Interviewer: The starting design is a 92-residue minibinder: MKLLKKFLDPKKDKRGIKVIEKLLKQDSKMNGGKLSDSMKNIVAELITDNFEETLKEKGFSKEERYEISMEVAKKALESLKENRKEIEKEQN

Its target is a bacterial macrophage migration inhibitory factor (MIF): MPFIMSRTNVKLPKNKELALKKRLGLAIANVPGKSEDVLMVGFQDNYPLYLRGQGDAPLAYIEVSIFGTEDHVGYDKLNFAITQAFYDVLGIQPDHLYIKYDDISSWGVQGQYIDRRDYL

A model of the two together, with the target as the first chain:
Amino acid sequence: MPFIMSRTNVKLPKNKELALKKRLGLAIANVPGKSEDVLMVGFQDNYPLYLRGQGDAPLAYIEVSIFGTEDHVGYDKLNFAITQAFYDVLGIQPDHLYIKYDDISSWGVQGQYIDRRDYL
Amino acid sequence: MKLLKKFLDPKKDKRGIKVIEKLLKQDSKMNGGKLSDSMKNIVAELITDNFEETLKEKGFSKEERYEISMEVAKKALESLKENRKEIEKEQN
Repeated sequence: MPFIMSRTNVKLPKNKELALKKRLGLAIANVPGKSEDVLMVGFQDNYPLYLRGQGDAPLAYIEVSIFGTEDHVGYDKLNFAITQAFYDVLGIQPDHLYIKYDDISSWGVQGQYIDRRDYL
Repeated sequence: MKLLKKFLDPKKDKRGIKVIEKLLKQDSKMNGGKLSDSMKNIVAELITDNFEETLKEKGFSKEERYEISMEVAKKALESLKENRKEIEKEQN
């Protein structure tokens, strides 16, 4: 059950939003057992961002929350795919993008509370 | 439930089996005895995570765990789709 939240300081018109949604769905499949069918994505455009004190260039800050084993198998491929998606769709340079990976230990799905500690 | 035992280490996976069974039981109640497609993907995800943990403990390399876990994910989902067909036959 992954969630990817993307914030960018540029406009995200609907066609580019849908292109990113598609690319993020492909990207999450690099993590074994994940797919677009268990993925939620969110977008926030025109969001004030500053990197190294500057806000004039296209920037993105992306948060990836993943319920799983904390083994991070496939995360290098996931990271490359997300980075490439934002470059291809929005022209955001790789050095103008930060991606945070949060390991989620508990999740609510279909009204069920699950905790990885009960699982292991 | 043969699926769960196929993909889980019986010595380590009793808790994982209980969680997955609870999710499957609730889904069956909500869907009139049928497994939803969304629940099949969620259960395949959980099976894969449990198997990945076992591989890590057994000392497989990160590259080996990637290859094996990708295959486990595919097989788990395929097996859950077959169980849906079996359940549908019993209701007809």

How does the binder sit?

Designer: Its helix 2 lies against the target's Q112 and Y119, helix 3 crosses M1 and the loop from P32 to K34, and helix 4 meets P32, D71 and V73. All structures and binding changes here come from a model's predictions, not from measurements. Each candidate is compared with the parent, the best design so far.

Interviewer: What are R15L and R65M likely to do to binding?

Designer: Likely diminish it. The binder's R15 hydrogen-bonds to the target backbone at R117 and L120, and R65 forms a salt bridge with target D71. Neither nonpolar replacement can make those bonds, though the candidate has no reliable pose to inspect.

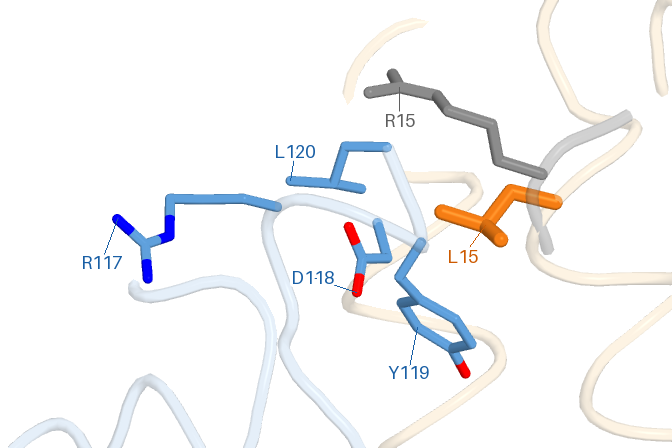
R15L laid onto the parent's pose near target R117 and L120, with the old side chain gray, the new one orange and target residues blue. Here and below, any dashes link polar atoms that lie close in one sampled model; the text goes by what most predictions agree on, which may be fewer bonds.

Interviewer: Do E52N and Y66I impair binding?

Designer: Yes, predicted binding is impaired. The binder's Y66 rests against target P32, V73, G74 and K77, a spread isoleucine probably cannot cover. Removing E52's charge near target D71 may not compensate, but the new placement is uncertain.

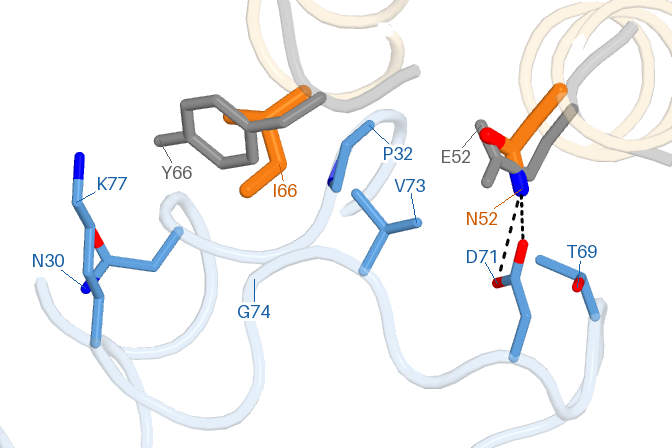
Y66I and E52N with target P32, D71, V73 and K77.

Interviewer: Imagine the parent with only D49Q and E52I changed. How would affinity compare?

Designer: Much higher predicted affinity, so this becomes the parent. In helix 3, Q49 trades a salt bridge with target K34 for hydrogen bonds to the backbone of P32 and T69. I52 replaces a negative charge beside target D71 and nestles against P32, T69, D71 and V73. Less repulsion and better packing plausibly help, though neither edit is tested alone.

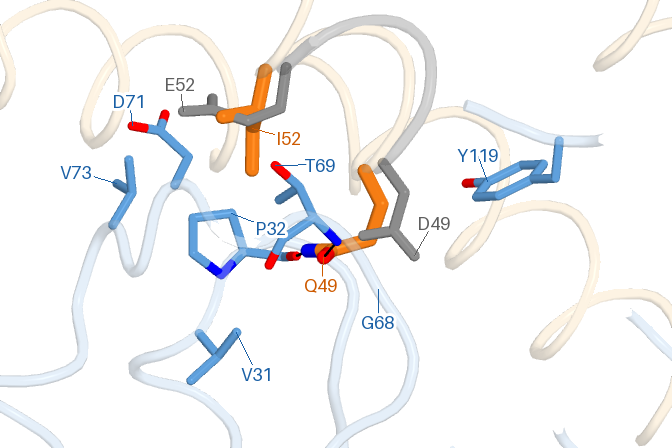
D49Q and E52I with target P32, T69, D71 and V73.

Interviewer: What happens to affinity with N41F and E45I?

Designer: Modelled affinity falls sharply, and no clear pose emerges. The binder's N41 touches target D37, while E45 hydrogen-bonds to the backbone of target M1 and pairs with K34. Hydrophobic replacements probably suit this polar patch poorly.

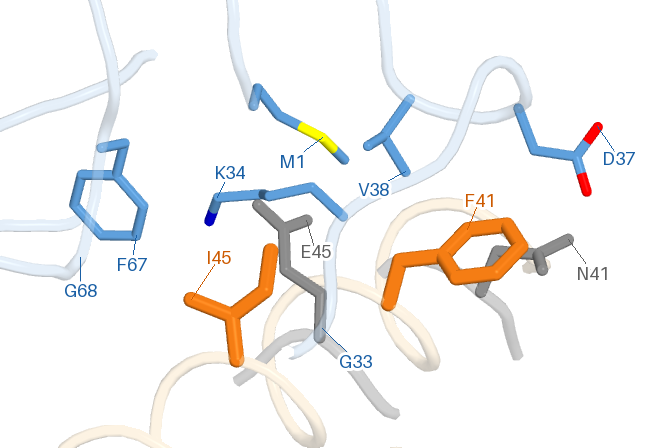
E45I and N41F with target M1, K34 and D37.

Interviewer: Do R15K and S38H improve recognition?

Designer: No, predicted recognition is about the same, and the parent stays. K15 still touches target D118, but the edits give up hydrogen bonds to target R117 and Q110. New contacts, binder V19 with target I114 and binder N50 with target Y119, may offset that.

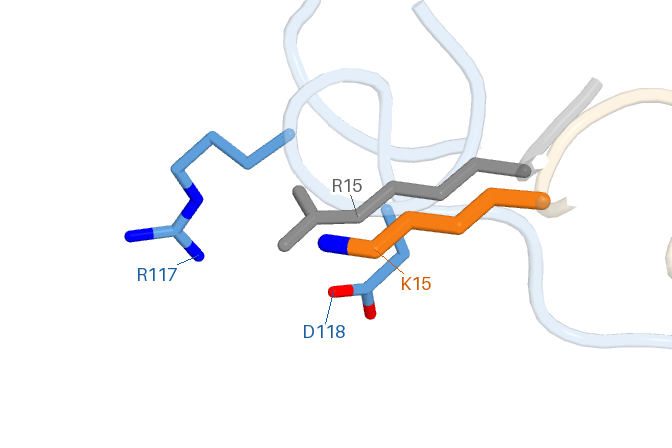
R15K with target R117 and D118.

Interviewer: What are L23N and I42W likely to do?

Designer: Likely diminish binding greatly. The binder's L23 lies against target Q112 and I114, and its I42 against M1. Asparagine offers less nonpolar surface and tryptophan may be too bulky, though there is no dependable structure to confirm either.

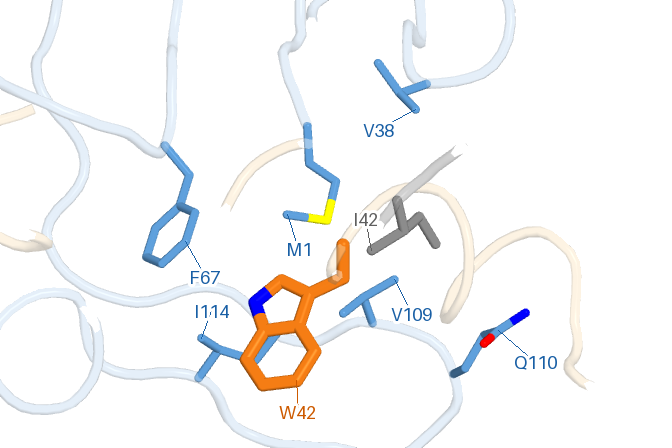
I42W laid onto the parent's pose near target M1, V38 and V109.

Interviewer: Do T48W and E53N impair binding?

Designer: Yes, severely, in a prediction that leaves the pose unresolved. The binder's T48 sits against target P32 and G33, where tryptophan may not fit. The shorter N53 might also miss E53's hydrogen bond to target T69.

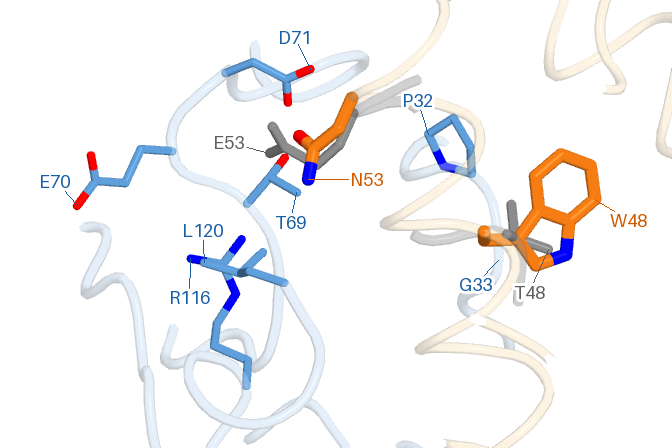
E53N and T48W with target P32, G33, T69 and L120.

Interviewer: How would a version with E45L and K62S compare?

Designer: Far lower expected affinity, with no settled placement. Leucine cannot reproduce E45's polar bonds to target M1 and K34, and serine probably falls short of target V73, which K62 reaches.

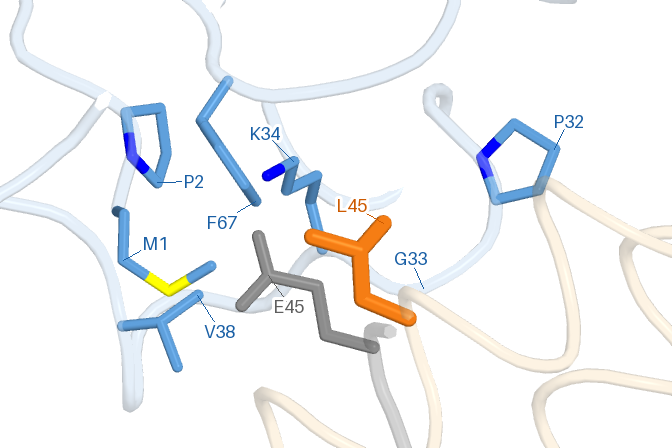
E45L with target M1, G33, K34 and V38.

Interviewer: What happens when R15H and R65F are introduced?

Designer: Predicted affinity falls steeply. The parent's arginines reach the target's R117 backbone and D71 carboxylate. Shorter, largely uncharged rings probably cannot stand in for them, although the model cannot place this candidate reliably.

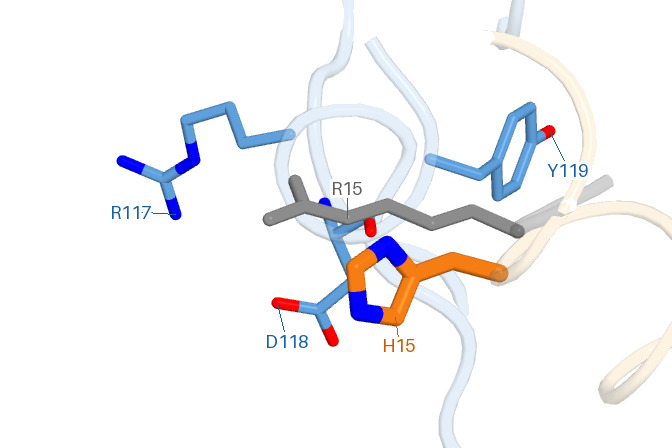
R15H with target R117, D118 and Y119.

Interviewer: Do L23K and D27Y improve recognition?

Designer: No, modelled recognition worsens. Binder position 23 leaves target Q112 and I114 for Y119, while Y27 meets Q112 and the binder's Q26 loses it. The rearranged helix 2 contacts seem a poor trade for leucine's packing.

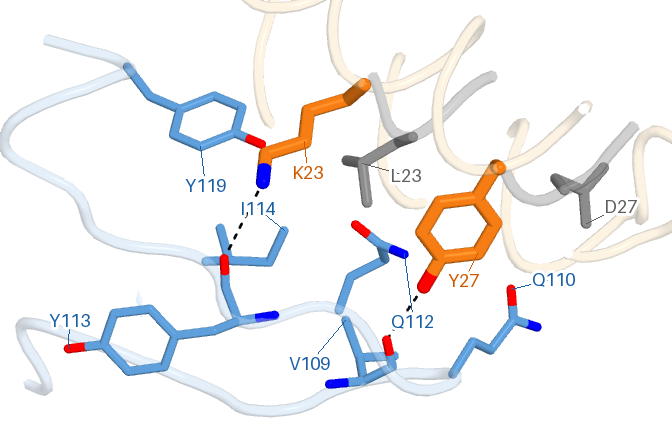
L23K and D27Y with target Q112, I114 and Y119.

Interviewer: What are K22T and N41E likely to do to binding?

Designer: Likely diminish it. T22 loses lysine's contact with target Q112, and E41 puts a negative charge beside target D37. Lost reach and repulsion could both contribute.

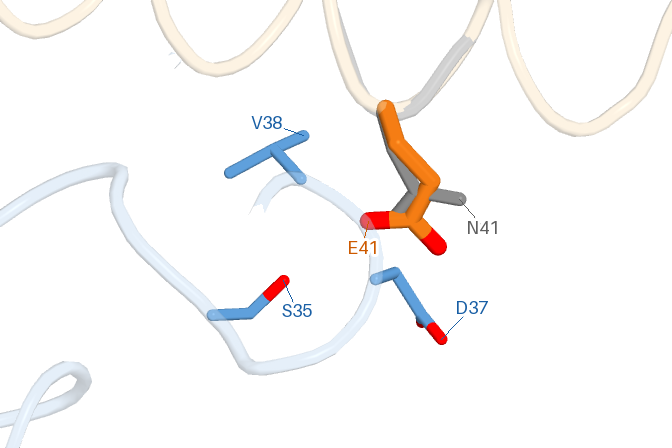
N41E with target S35, D37 and V38.

Interviewer: Do R15Y and R65H impair binding?

Designer: Yes, predicted binding is badly impaired. No trustworthy pose results, but losing arginine's hydrogen bond to target R117 and the salt bridge to D71 is a plausible cause.

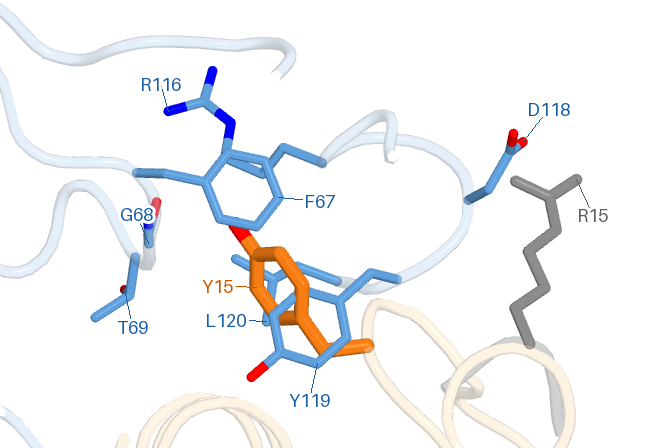
R15Y laid onto the parent's pose near target D118, Y119 and L120.

Interviewer: Suppose only E53V and R65Y differ. How would affinity compare?

Designer: Much lower, by prediction. Valine's side chain cannot hydrogen-bond to target T69, and tyrosine has no charge to pair with D71. That may loosen the hold on this target loop, though the geometry is unclear.

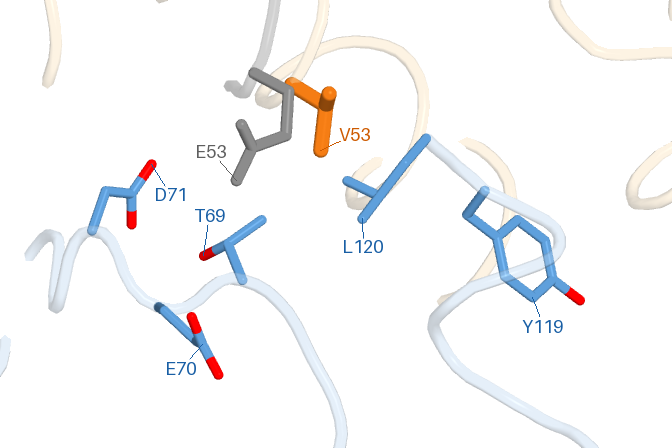
E53V with target T69, D71 and L120.

Interviewer: What happens to affinity with T48V and R65M?

Designer: Computed affinity falls. V48, similar in shape to threonine, keeps its contacts with target P32 and G33. M65 touches target V73 instead of pairing with D71, and binder E53 loses its hydrogen bond to target T69. The polar losses probably outweigh a new bond from binder K62 to D71's backbone.

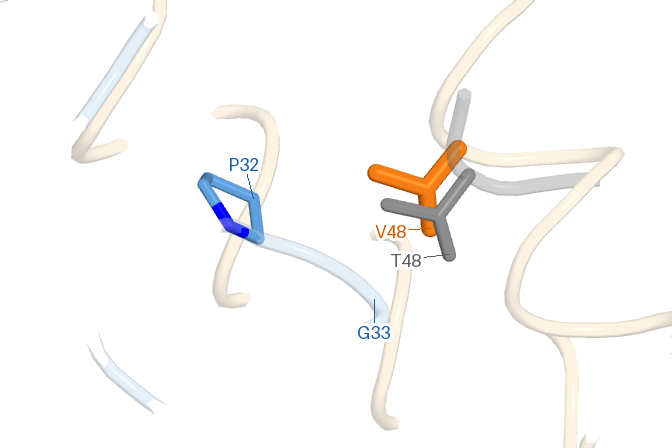
T48V with target P32 and G33.

Interviewer: Do I42R and R65M improve recognition?

Designer: No, predicted recognition is far worse, without a credible pose. R42 brings a charge to where isoleucine meets the target's nonpolar M1, and M65 again cannot form the bridge to target D71. Either could be costly.

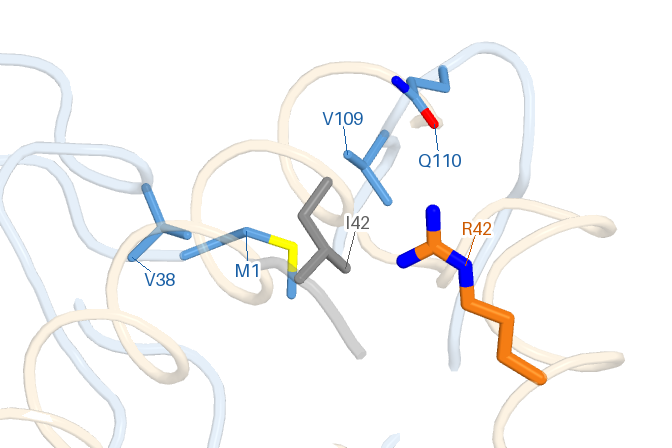
I42R laid onto the parent's pose near target M1, V38 and V109.

Interviewer: What are L23A and M70K likely to do?

Designer: Likely diminish binding. A23 no longer reaches target Q112 and I114, and K70 only grazes target P32, which methionine lies against. Thinner hydrophobic packing is a reasonable explanation.

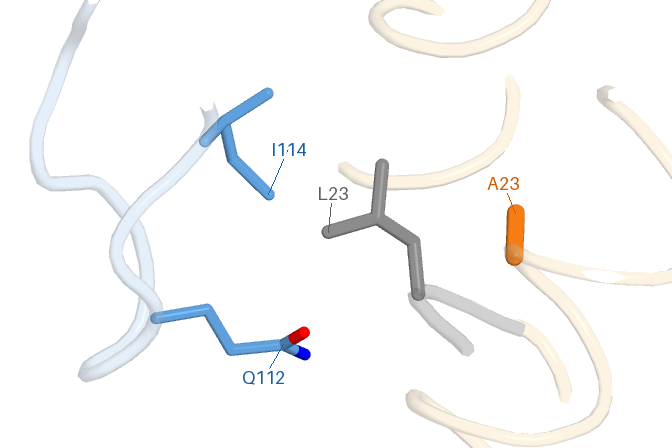
L23A with target Q112 and I114.

Interviewer: Do R15K and E53R impair binding?

Designer: No, they improve predicted binding, and both carry forward. K15 lies against target D118 and Y119, R53 keeps contact with target L120, and binder Q49 now touches L120 too. Hydrogen bonds to target R117 and T69 disappear, so contacts alone don't explain the gain. Added positive charge may suit a surface bearing D71 and D118.

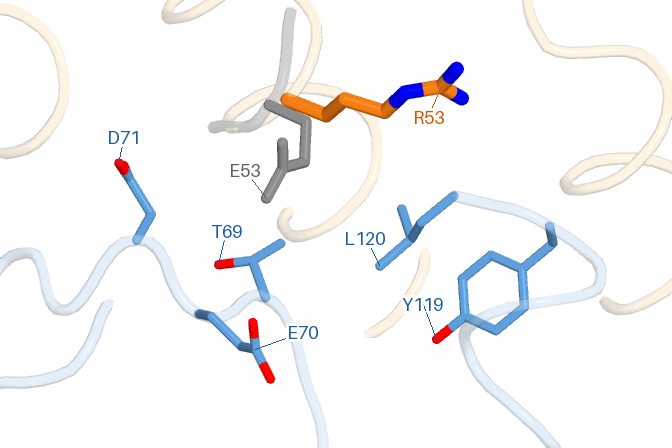
E53R with target T69, E70, D71 and L120.

Interviewer: Imagine that parent with G16L and Q49D. How would affinity compare?

Designer: Higher predicted affinity, making this the new parent. L16 rests on target Y119, which glycine hardly reaches. D49 regains the salt bridge to target K34, giving up the hydrogen bonds that Q49 by now makes to target F67 and Y119. Either the packing or the charge pair could be responsible.

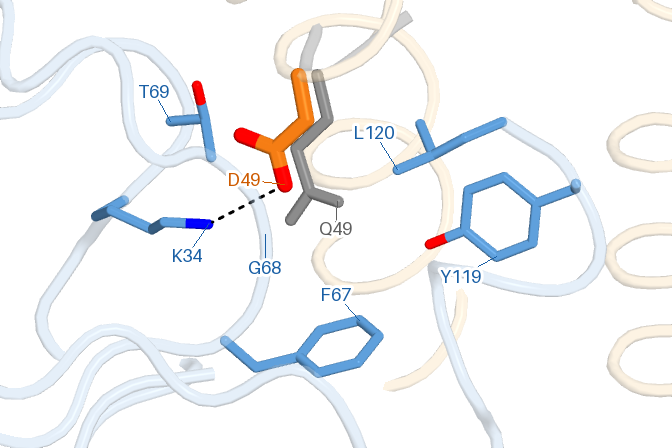
Q49D with target K34, F67, G68 and Y119.

Interviewer: What happens when D27L and E45K are introduced?

Designer: Expected affinity drops sharply, and the pose is uncertain. Leucine cannot keep D27's hydrogen bond to target Q110, and K45 presumably turns attraction to target K34 into repulsion.

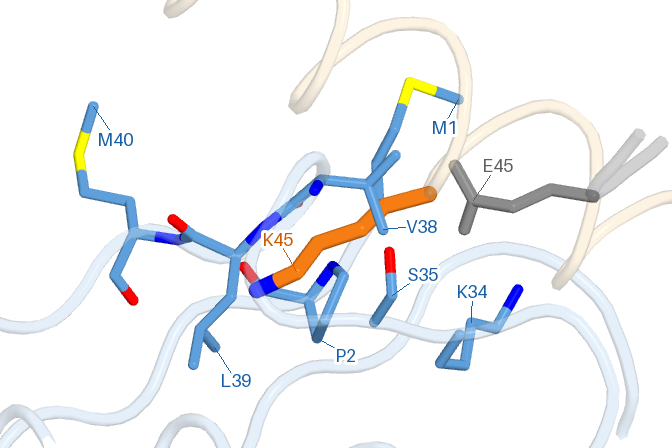
E45K laid onto the parent's pose near target M1, K34 and V38.

Interviewer: Which design ranks highest overall?

Designer: The one carrying R15K, G16L, E52I and E53R, with position 49 back to aspartate. Its predicted binding is far better than the start's, and its interface is modelled with confidence: MKLLKKFLDPKKDKKLIKVIEKLLKQDSKMNGGKLSDSMKNIVAELITDNFIRTLKEKGFSKEERYEISMEVAKKALESLKENRKEIEKEQN

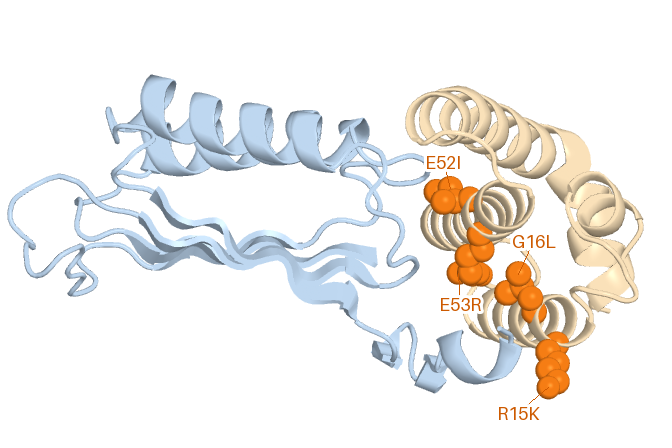
The final complex, with the target pale blue, the binder pale orange and side chains that differ from the start as orange spheres.

Interviewer: What does this target want from a binder?

Designer: The edits come in pairs, so preferences at single positions are inferences. The predictions favor a charged framework, with binder E45 against target M1 and K34, and binder R65 against target D71. Every candidate replacing either fares worse. Binder position 49 works as aspartate or glutamine, 15 as lysine or arginine, and 53 as arginine.

Around these, they favor nonpolar packing: binder L16 on target Y119, L23 on Q112 and I114, I42 on M1, I52 by V73, and Y66 and M70 on P32. They disfavor acids at binder positions 41 and 52, beside the target's aspartates, as well as very bulky residues at 42 or 48 and small or polar replacements for L23.